Substitutions in a minibinder against a DUF4404 family protein

The target, a DUF4404 family protein from Candidatus Methylospira mobilis, or possibly one domain of it: MMEKIMSKSEISRALDALRQEIDQIENSAHDDKQRLLALLDTIEDSQEERTEAEAPHALLSEVSEALTEFEVKHPSITGILNDILVILGNSGI

The starting binder, 86 residues long: SNKYQDLVYEIFPRFIKKKKIKSKKEAFQYKILYKRVQNLVKLIDDAKEEDEEEEKEKVKDRLIAIQEQYEDEDLKEILEEIIEAL

A model of the two together, with the target as the first chain:
């Protein structure tokens, strides 16, 4: 019970931090910004379903791919994506 | 060329085996880190010969920054071993 409540609070804070960093991406990197916004929407949608099922493997793969793709271009975001991966992977265990 | 990707492929499993990881959470964290390190060192392997040393220095700096993101001493330790091996 406590761990589920803490995980939900943790993911919400991580998603808030992610949105704040995405908002600071320059318009010259519009494609990256749009891809990260779409990813954020996908994560938020998965949290609204309130299932006890593990996070979909496809979602975990998508976050992991974004993390590695943006490691150099958007370093302030990759730490947040790592936190999200750990939260999502842990909550499905 | 896969010189540095192969180096990471050899180091990571030996380190993980030595640590005797006990939980799925720990294993997942190492899986994430392995992928991050592999994609970074691939930049060195993909670089032109004339740019290799510059790219290596950039990748080392990035690995140090990643190391600072972690609180877990074991995750920091494997990154230190990788950095020293480059």
């Amino acid at each position: 019970m406590m761990e589920k409540i803490m995980s939900k609070s943790e993911i919400s804070r991580a998603l808030d931090a992610l949105r704040q960093e995405i908002d600071q991406i320059e318009n010259s990197a519009h494609d990256d910004k749009q891809r990260l916004l779409a990813l954020l929407d996908t994560i938020e949608d998965s949290q609204e379903e309130r299932t006890e099922a593990e996070a979909p493997h496809a979602l975990l793969s998508e976050v992991s791919e974004a993390l590695t793709e943006f490691e150099v271009k958007h370093p302030s975001i990759t730490g947040i994506l790592n936190d999200i991966l750990v939260i999502l992977g842990n909550s499905g265990i | 060329s896969n010189k540095y990707q192969d180096l990471v492929y050899e180091i990571f499993p030996r380190f993980i085996k030595k640590k005797k990881i006990k939980s799925k959470k720990e294993a997942f964290q190492y899986k994430i880190l392995y992928k991050r390190v592999q994609n970074l060192v691939k930049l060195i392997d993909d670089a032109k010969e004339e740019d290799e040393e510059e790219e290596k220095e950039k990748v080392k700096d990035r690995l140090i920054a990643i190391q600072e993101q972690y609180e877990d001493e074991d995750l920091k330790e494997i990154l230190e071993e990788i950095i020293e091996a480059l």

The site was a largely helical surface near the target's C-terminus. The binder's second helix laid Phe28, Gln29 and Ile32 against a nonpolar patch formed by target Leu85, Val86 and Gly89, with Lys24 reaching target Ile93. Further along, binder Arg36, Asn39 and Leu40 met target Leu67, Thr68, Glu71 and Asn82, while binder Arg62, Ile66 and Tyr70 added contacts from the third helix and the following loop.

All structures and changes in binding described here were computed, and none was measured. Each step was compared with the parent sequence, the best design up to that point. Substitutions were always in the binder.

1. Changing glutamate 10 to arginine and lysine 35 to isoleucine lowered predicted affinity. Position 10, in the first helix, stayed clear of the target, and Ile35, like the lysine, only grazed target Ser64 and Thr68. Binder Arg36 gained packing against target Asn82, but binder Lys24 lost target Ile93. These small shifts offered no clear explanation, and the starting sequence remained the parent.

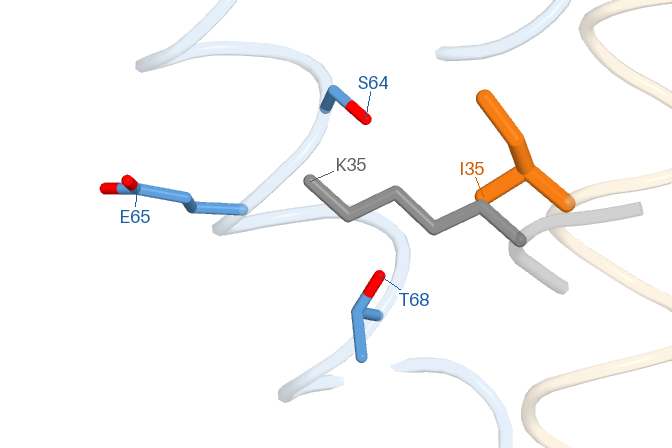
Lysine 35 to isoleucine beside target Ser64, Glu65 and Thr68, with the old side chain gray, the new one orange and target residues blue. Dashes in these pictures mark polar contacts in a single prediction; the text goes by what most predictions agree on, which may be fewer bonds.

2. With isoleucine 32 to valine, arginine 62 to leucine and isoleucine 66 to histidine, predicted affinity fell steeply, and the binder could not be placed reliably. The original side chains had rested against target Leu85, Pro75 and Glu71, respectively. Valine has less reach and leucine lacks arginine's charge beside an acidic residue, so either could have contributed.

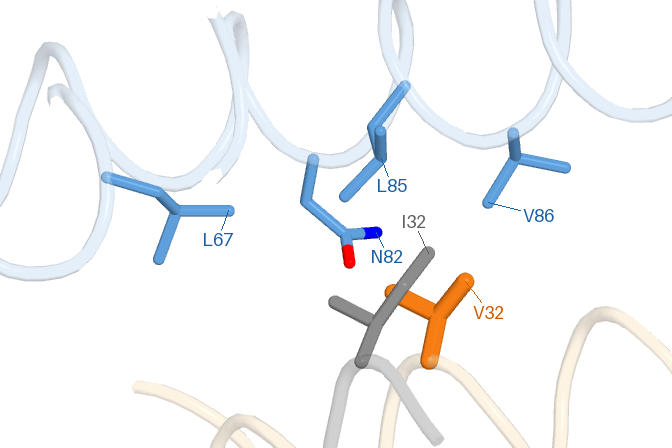
Isoleucine 32 to valine, with target Leu67, Asn82, Leu85 and Val86.

3. Lysine 24 to isoleucine, lysine 35 to histidine and arginine 36 to lysine together gave much lower predicted affinity and no dependable model of the complex. Binder Arg36 had lain against target Leu67, formed a salt bridge with target Glu71 and hydrogen-bonded to target Asn82. Lysine keeps the charge but lacks the broad guanidinium group that can serve two partners, making it a plausible but unisolated cause.

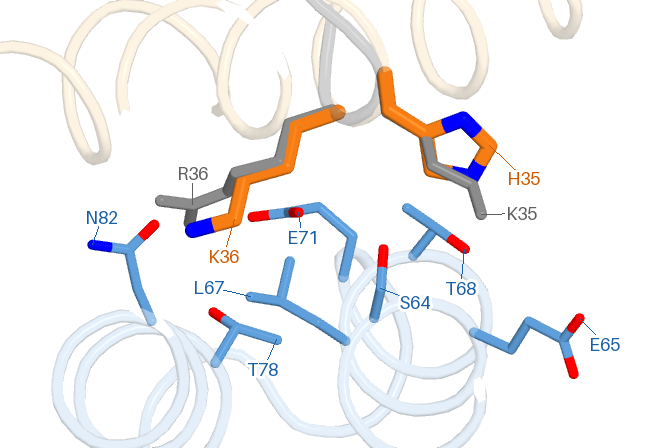
Arginine 36 to lysine and lysine 35 to histidine, overlaid on the earlier pose near target Ser64, Leu67, Glu71 and Asn82.

4. This step changed lysine 25 to aspartate, glutamine 29 to leucine, lysine 35 to asparagine and tyrosine 70 to serine. Predicted affinity was far lower, and the binding arrangement became uncertain. Binder Lys25 and Gln29 had bordered target Val86, where a short acid might sit poorly, and serine would probably be too short to replace binder Tyr70's hydrogen bond to target Asn82.

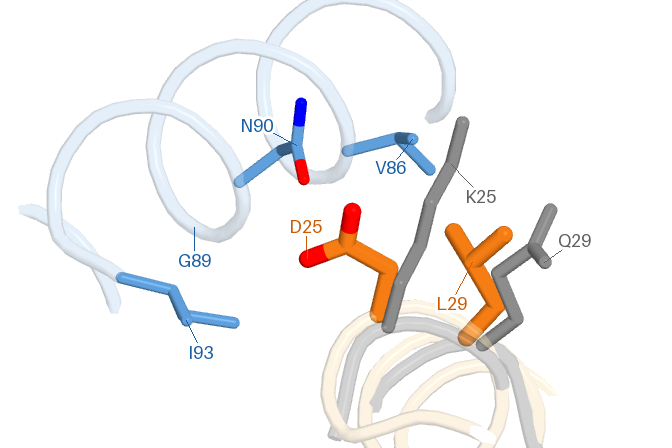
Lysine 25 to aspartate and glutamine 29 to leucine, overlaid on the earlier pose near target Val86, Gly89 and Asn90.

5. Asparagine 2 to histidine, arginine 14 to lysine and glutamate 71 to aspartate raised predicted affinity. None of these binder positions, two in loops and one in the first helix, held a persistent contact with the target before or after, so the contacts did not explain the gain. All three substitutions passed into the parent sequence.

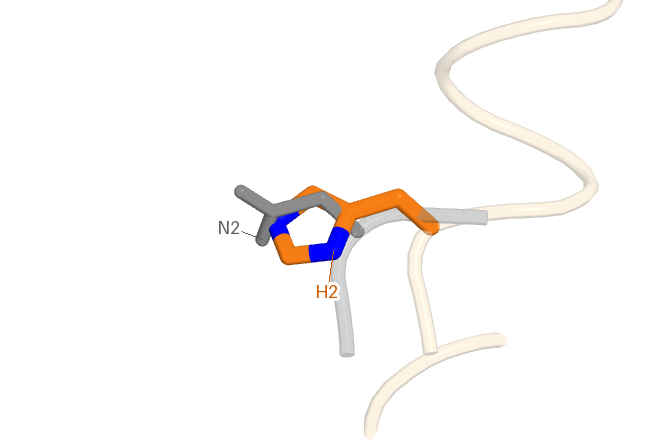
Asparagine 2 to histidine, with no target residue near enough to draw.

6. Leucine 43 to isoleucine with tyrosine 70 to phenylalanine reduced predicted affinity sharply. Either residue at position 43 only brushed target Val72. Binder Tyr70 had both leaned on and hydrogen-bonded to target Asn82, whereas phenylalanine, lacking the hydroxyl, kept no lasting contact. That loss may have mattered, although a β-branched isoleucine could also have disturbed the second helix.

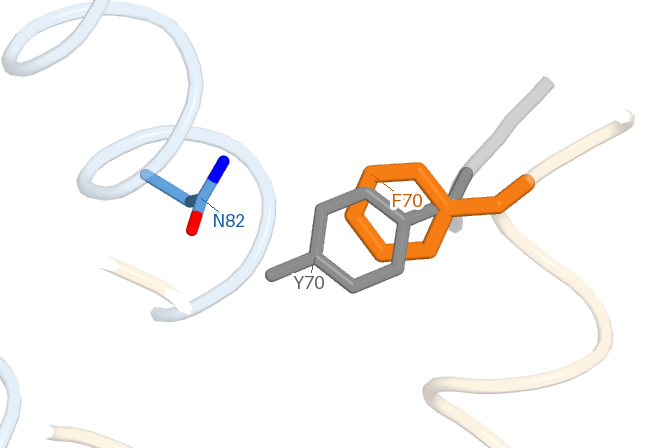
Tyrosine 70 to phenylalanine beside target Asn82.

7. For glutamate 50 to aspartate, arginine 62 to lysine, isoleucine 66 to leucine and glutamine 69 to glutamate, predicted affinity was much lower, with no trustworthy placement. In this parent, binder Arg62 formed a salt bridge with target Glu71, hydrogen-bonded to that residue's backbone and to target Thr78, and lay against target Pro75. Lysine probably could not sustain that network. Binder Gln69 had also touched target Gly79, so its new charge was another suspect.

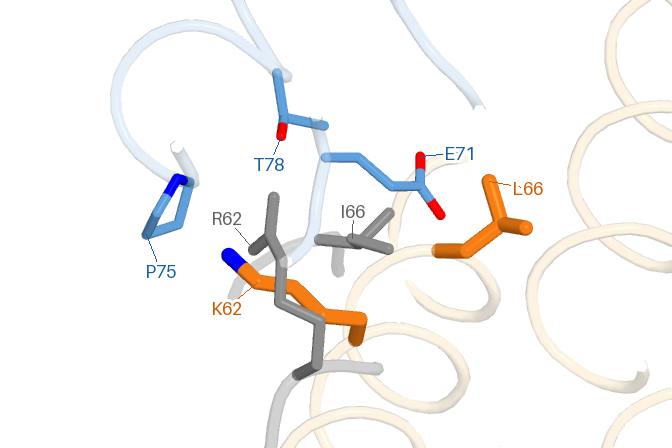
Arginine 62 to lysine and isoleucine 66 to leucine, with target Glu71, Pro75 and Thr78.

8. Lysine 35 to arginine, asparagine 39 to glutamine, leucine 40 to tyrosine and tyrosine 70 to leucine brought a large drop in predicted affinity and left the complex poorly defined. The parent's residues had engaged target Ser64, Thr68, Glu71 and Asn82, respectively. Enlarging three neighbors on the second helix may have crowded the interface, while leucine could not supply tyrosine's hydrogen bond.

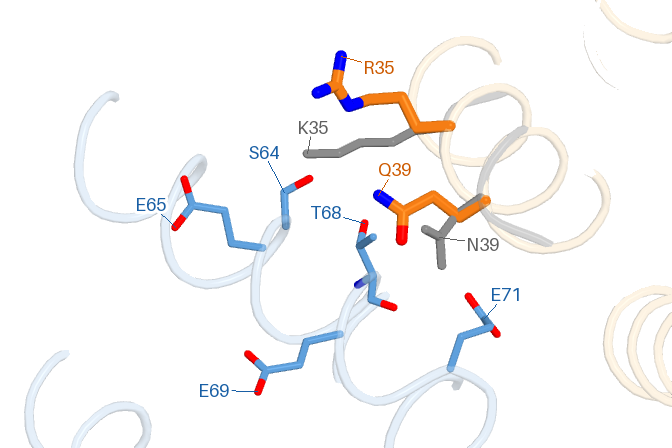
Asparagine 39 to glutamine and lysine 35 to arginine, overlaid on the earlier pose near target Ser64, Thr68 and Glu71.

9. Aspartate 6 to isoleucine, lysine 35 to methionine, aspartate 45 to glutamate and lysine 58 to isoleucine gave higher predicted affinity, and all were kept. Met35 traded the lysine's hydrogen bond to target Ser64 for packing against target Leu67, and Ile58, in the third helix, newly met target Val72. Positions 6 and 45 stayed off the interface. The added nonpolar contact plausibly helped, though no substitution was isolated. Binder Tyr70 lost its hold on target Asn82, suggesting that this interaction was not essential.

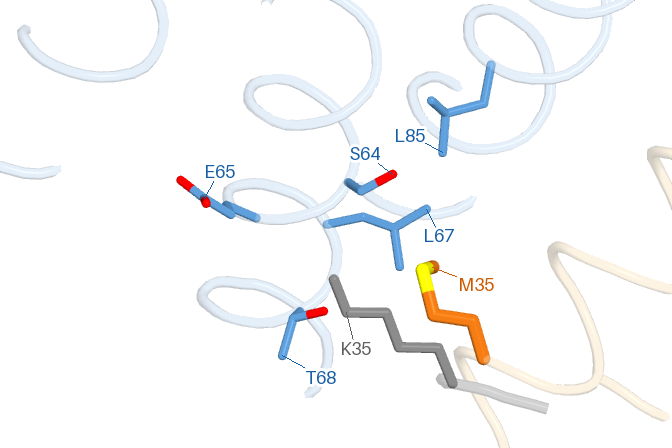
Lysine 35 to methionine among target Ser64, Leu67, Thr68 and Leu85.

10. After lysine 48 to glutamate and isoleucine 78 to methionine, predicted affinity was higher, and this variant became the parent sequence. Neither position, in the second and fourth helices, engaged the target. Binder Met35 gained contact with target Thr68, binder Asn39 moved its hydrogen bond to that threonine's backbone, and binder Ile58 slipped off target Val72. Any benefit was presumably indirect, perhaps a small resettling of the helices.

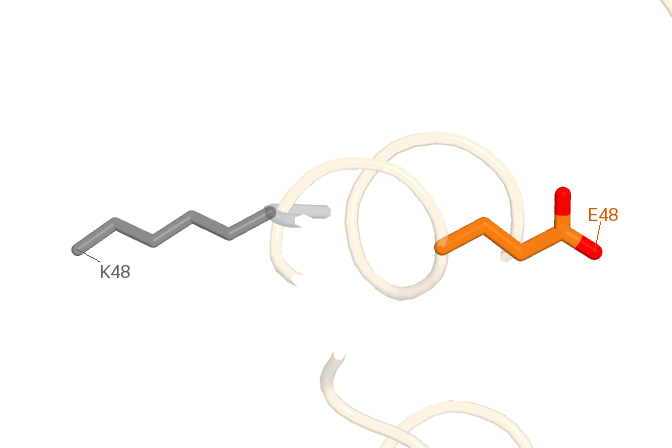
Lysine 48 to glutamate, with the old binder overlaid on the new pose and no target residue within drawing range.

11. Lysine 24 to methionine and glutamate 55 to glutamine left predicted affinity essentially unchanged. Met24 gave up the lysine's contact with target Ile93, and Gln55 lost a faint one with target Val72. These peripheral contacts apparently contributed little, and the parent sequence was retained.

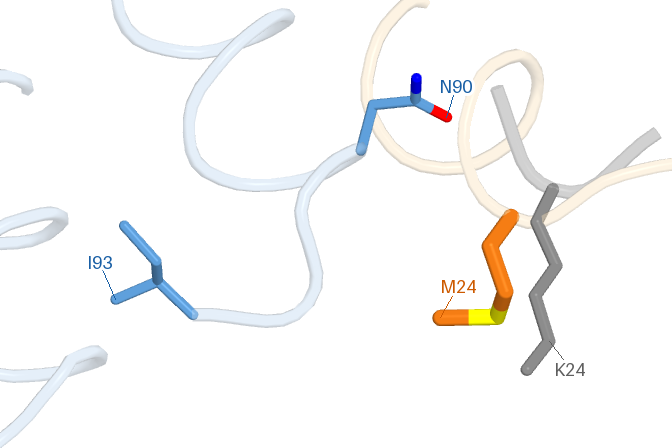
Lysine 24 to methionine near target Asn90 and Ile93.

12. When lysine 25 to glutamate, phenylalanine 28 to asparagine, asparagine 39 to glutamine and leucine 40 to phenylalanine were combined, predicted affinity dropped heavily and no convincing complex emerged. Binder Phe28 had covered target Leu85, Val86 and Gly89, where the glycine leaves room for a flat ring. Small, polar asparagine seemed a poor replacement, but the other substitutions also altered residues touching target Asn90, Thr68 and Glu71.

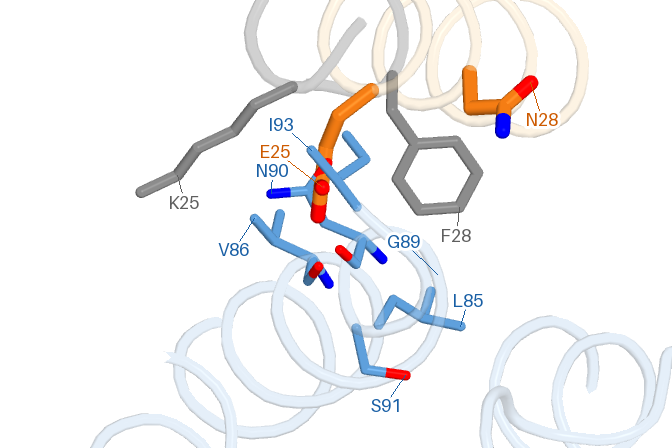
Phenylalanine 28 to asparagine and lysine 25 to glutamate, overlaid on the earlier pose near target Leu85, Val86, Gly89 and Asn90.

13. Isoleucine 16 to lysine, methionine 35 to alanine, glutamate 52 to leucine and methionine 78 back to isoleucine made predicted affinity far lower. Met35 had spanned target Ser64, Leu67 and Thr68, and alanine held none of them. The other positions lay off the interface, so this truncation was the most direct explanation, although a charge at position 16 might have unsettled the binder's fold.

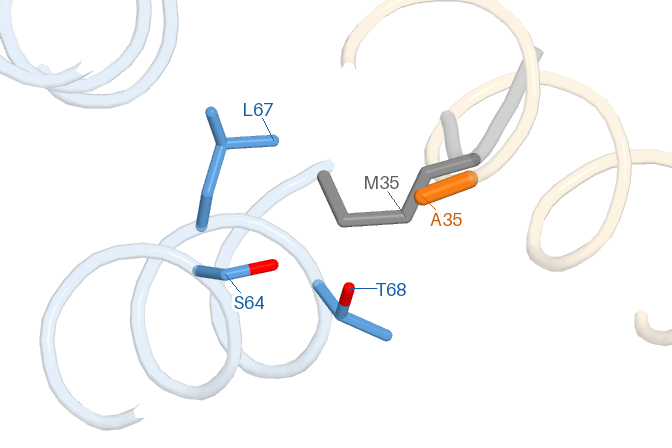
Methionine 35 to alanine opposite target Ser64, Leu67 and Thr68.

14. The substitutions were lysine 25 to glutamate, isoleucine 32 to asparagine, methionine 35 to isoleucine and glutamate 81 to lysine, and predicted affinity was greatly reduced. Glu25 loosened from target Val86 and Asn90, Asn32 kept target Leu85 but lost Val86, and Ile35 no longer reached target Leu67. Position 81 stayed remote, while binder Arg36 lost its hydrogen bond to target Asn82. Thinner packing along the second helix probably accounted for the decline.

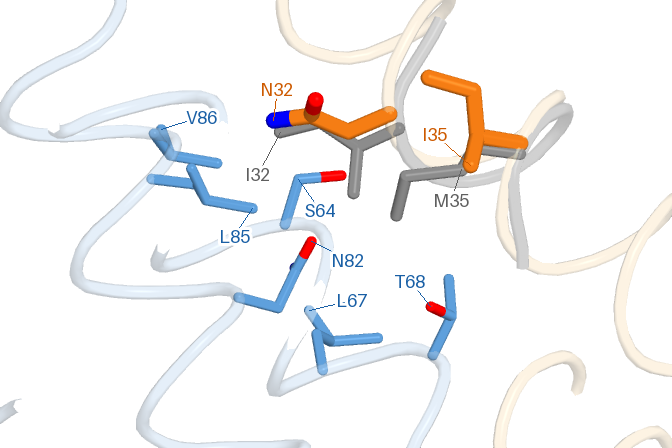
Isoleucine 32 to asparagine and methionine 35 to isoleucine, with target Leu67, Thr68, Leu85 and Val86.

15. Lysine 25 to glutamine, phenylalanine 28 to methionine, isoleucine 32 to aspartate and arginine 62 to lysine produced far lower predicted affinity, with the binder's position unresolved. Aspartate put a charge where isoleucine had faced target Leu85 and Val86, which would be costly to bury. The ring over target Gly89 and the guanidinium at target Glu71 went too, so the blame could not be apportioned.

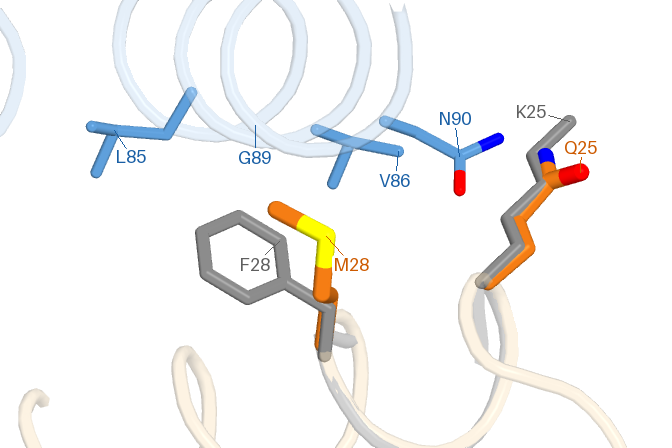
Phenylalanine 28 to methionine and lysine 25 to glutamine, overlaid on the earlier pose near target Leu85, Val86, Gly89 and Asn90.

16. With glutamine 29 to lysine, methionine 35 to isoleucine and asparagine 39 to threonine, predicted affinity went down. Lys29 still met target Val86, and Thr39 still touched target Thr68 but lacked the hydrogen bond to its backbone. Ile35 again missed target Leu67 and only skimmed Ser64 and Thr68, suggesting that this position needed reach as well as hydrophobicity.

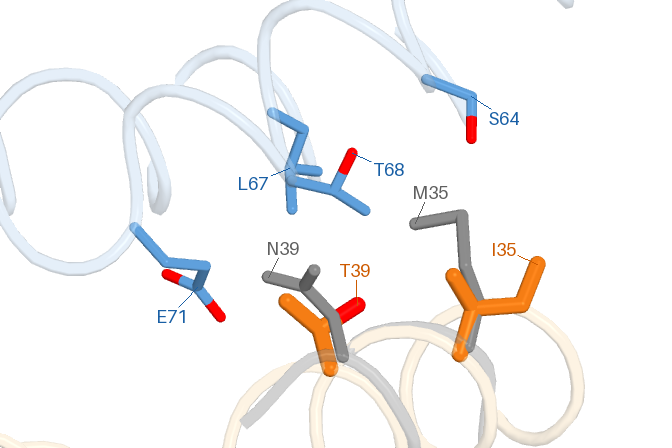
Methionine 35 to isoleucine and asparagine 39 to threonine, with target Ser64, Leu67, Thr68 and Glu71.

17. Glutamine 29 to serine plus valine 59 to alanine made no appreciable difference to predicted affinity and was not carried forward. Ser29 retained only a light touch on target Val86, and position 59 remained marginal to target Val72. Binder Ile58 and Arg62 gained packing against target Val72 and Glu71, respectively, so the loss at position 29 was either minor or offset.

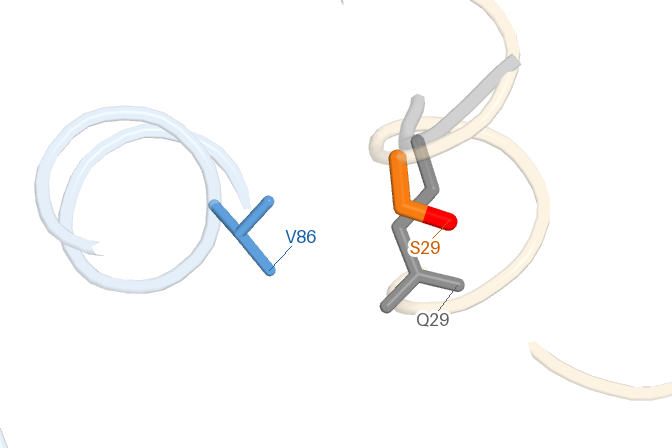
Glutamine 29 to serine beside target Val86.

18. Phenylalanine 28 to methionine and arginine 62 to tyrosine lowered predicted affinity substantially. Met28 made only glancing contact with target Leu85, Val86 and Gly89. Tyr62 hydrogen-bonded to target Glu71 and Thr78 and lay against target Glu71 and Val72, but lost the salt bridge and target Pro75. Binder Lys25 swapped packing for a backbone hydrogen bond at target Asn90, and binder Arg36 settled against target Glu71. The new interactions apparently could not make up for losing the ring, the charge or both.

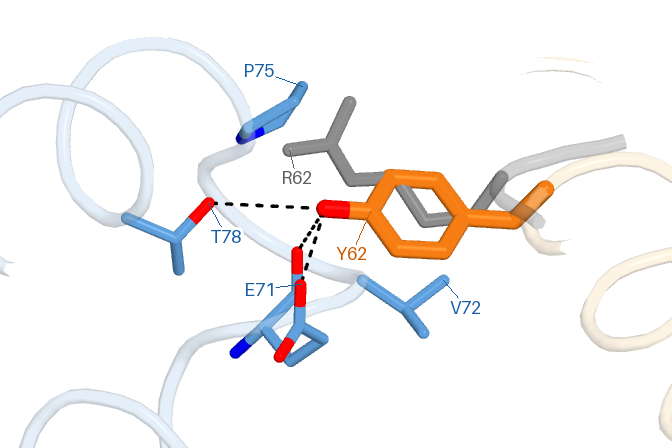
Arginine 62 to tyrosine among target Glu71, Val72, Pro75 and Thr78.

The best design came from step 10 and carried the substitutions of steps 5, 9 and 10. Its interface was modelled with confidence, and its predicted affinity was far higher than the starting binder's.

Its sequence: SHKYQILVYEIFPKFIKKKKIKSKKEAFQYKILYMRVQNLVKLIEDAEEEDEEEEKEIVKDRLIAIQEQYDDEDLKEMLEEIIEAL

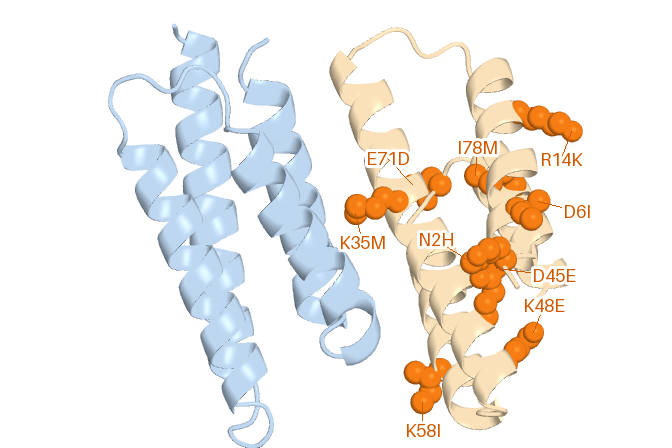
The final complex, with the target pale blue, the binder pale orange and side chains that differ from the start as orange spheres.

The predictions favored a binder that covered the target's nonpolar surface and met its Glu71 with arginines, although every step combined substitutions, so individual preferences remained inferences. Against target Leu85, Val86 and Gly89, they favored an aromatic ring at binder position 28 and a full-sized aliphatic residue at 32, flanked by Lys25. Target Ser64, Leu67 and Thr68 were best served by a long, flexible, nonpolar methionine at binder position 35, with binder Asn39 hydrogen-bonding to the threonine's backbone. Binder Arg36 linked target Glu71 to Asn82, binder Arg62 linked it to Thr78, and binder Leu40 lay alongside it.

Binder positions 24 and 29 tolerated some change. The predictions argued against polar or acidic residues at binder positions 28 and 32, an acid at 25, short or β-branched side chains at 35, added bulk at 39 and 40, and replacing either arginine, even with lysine.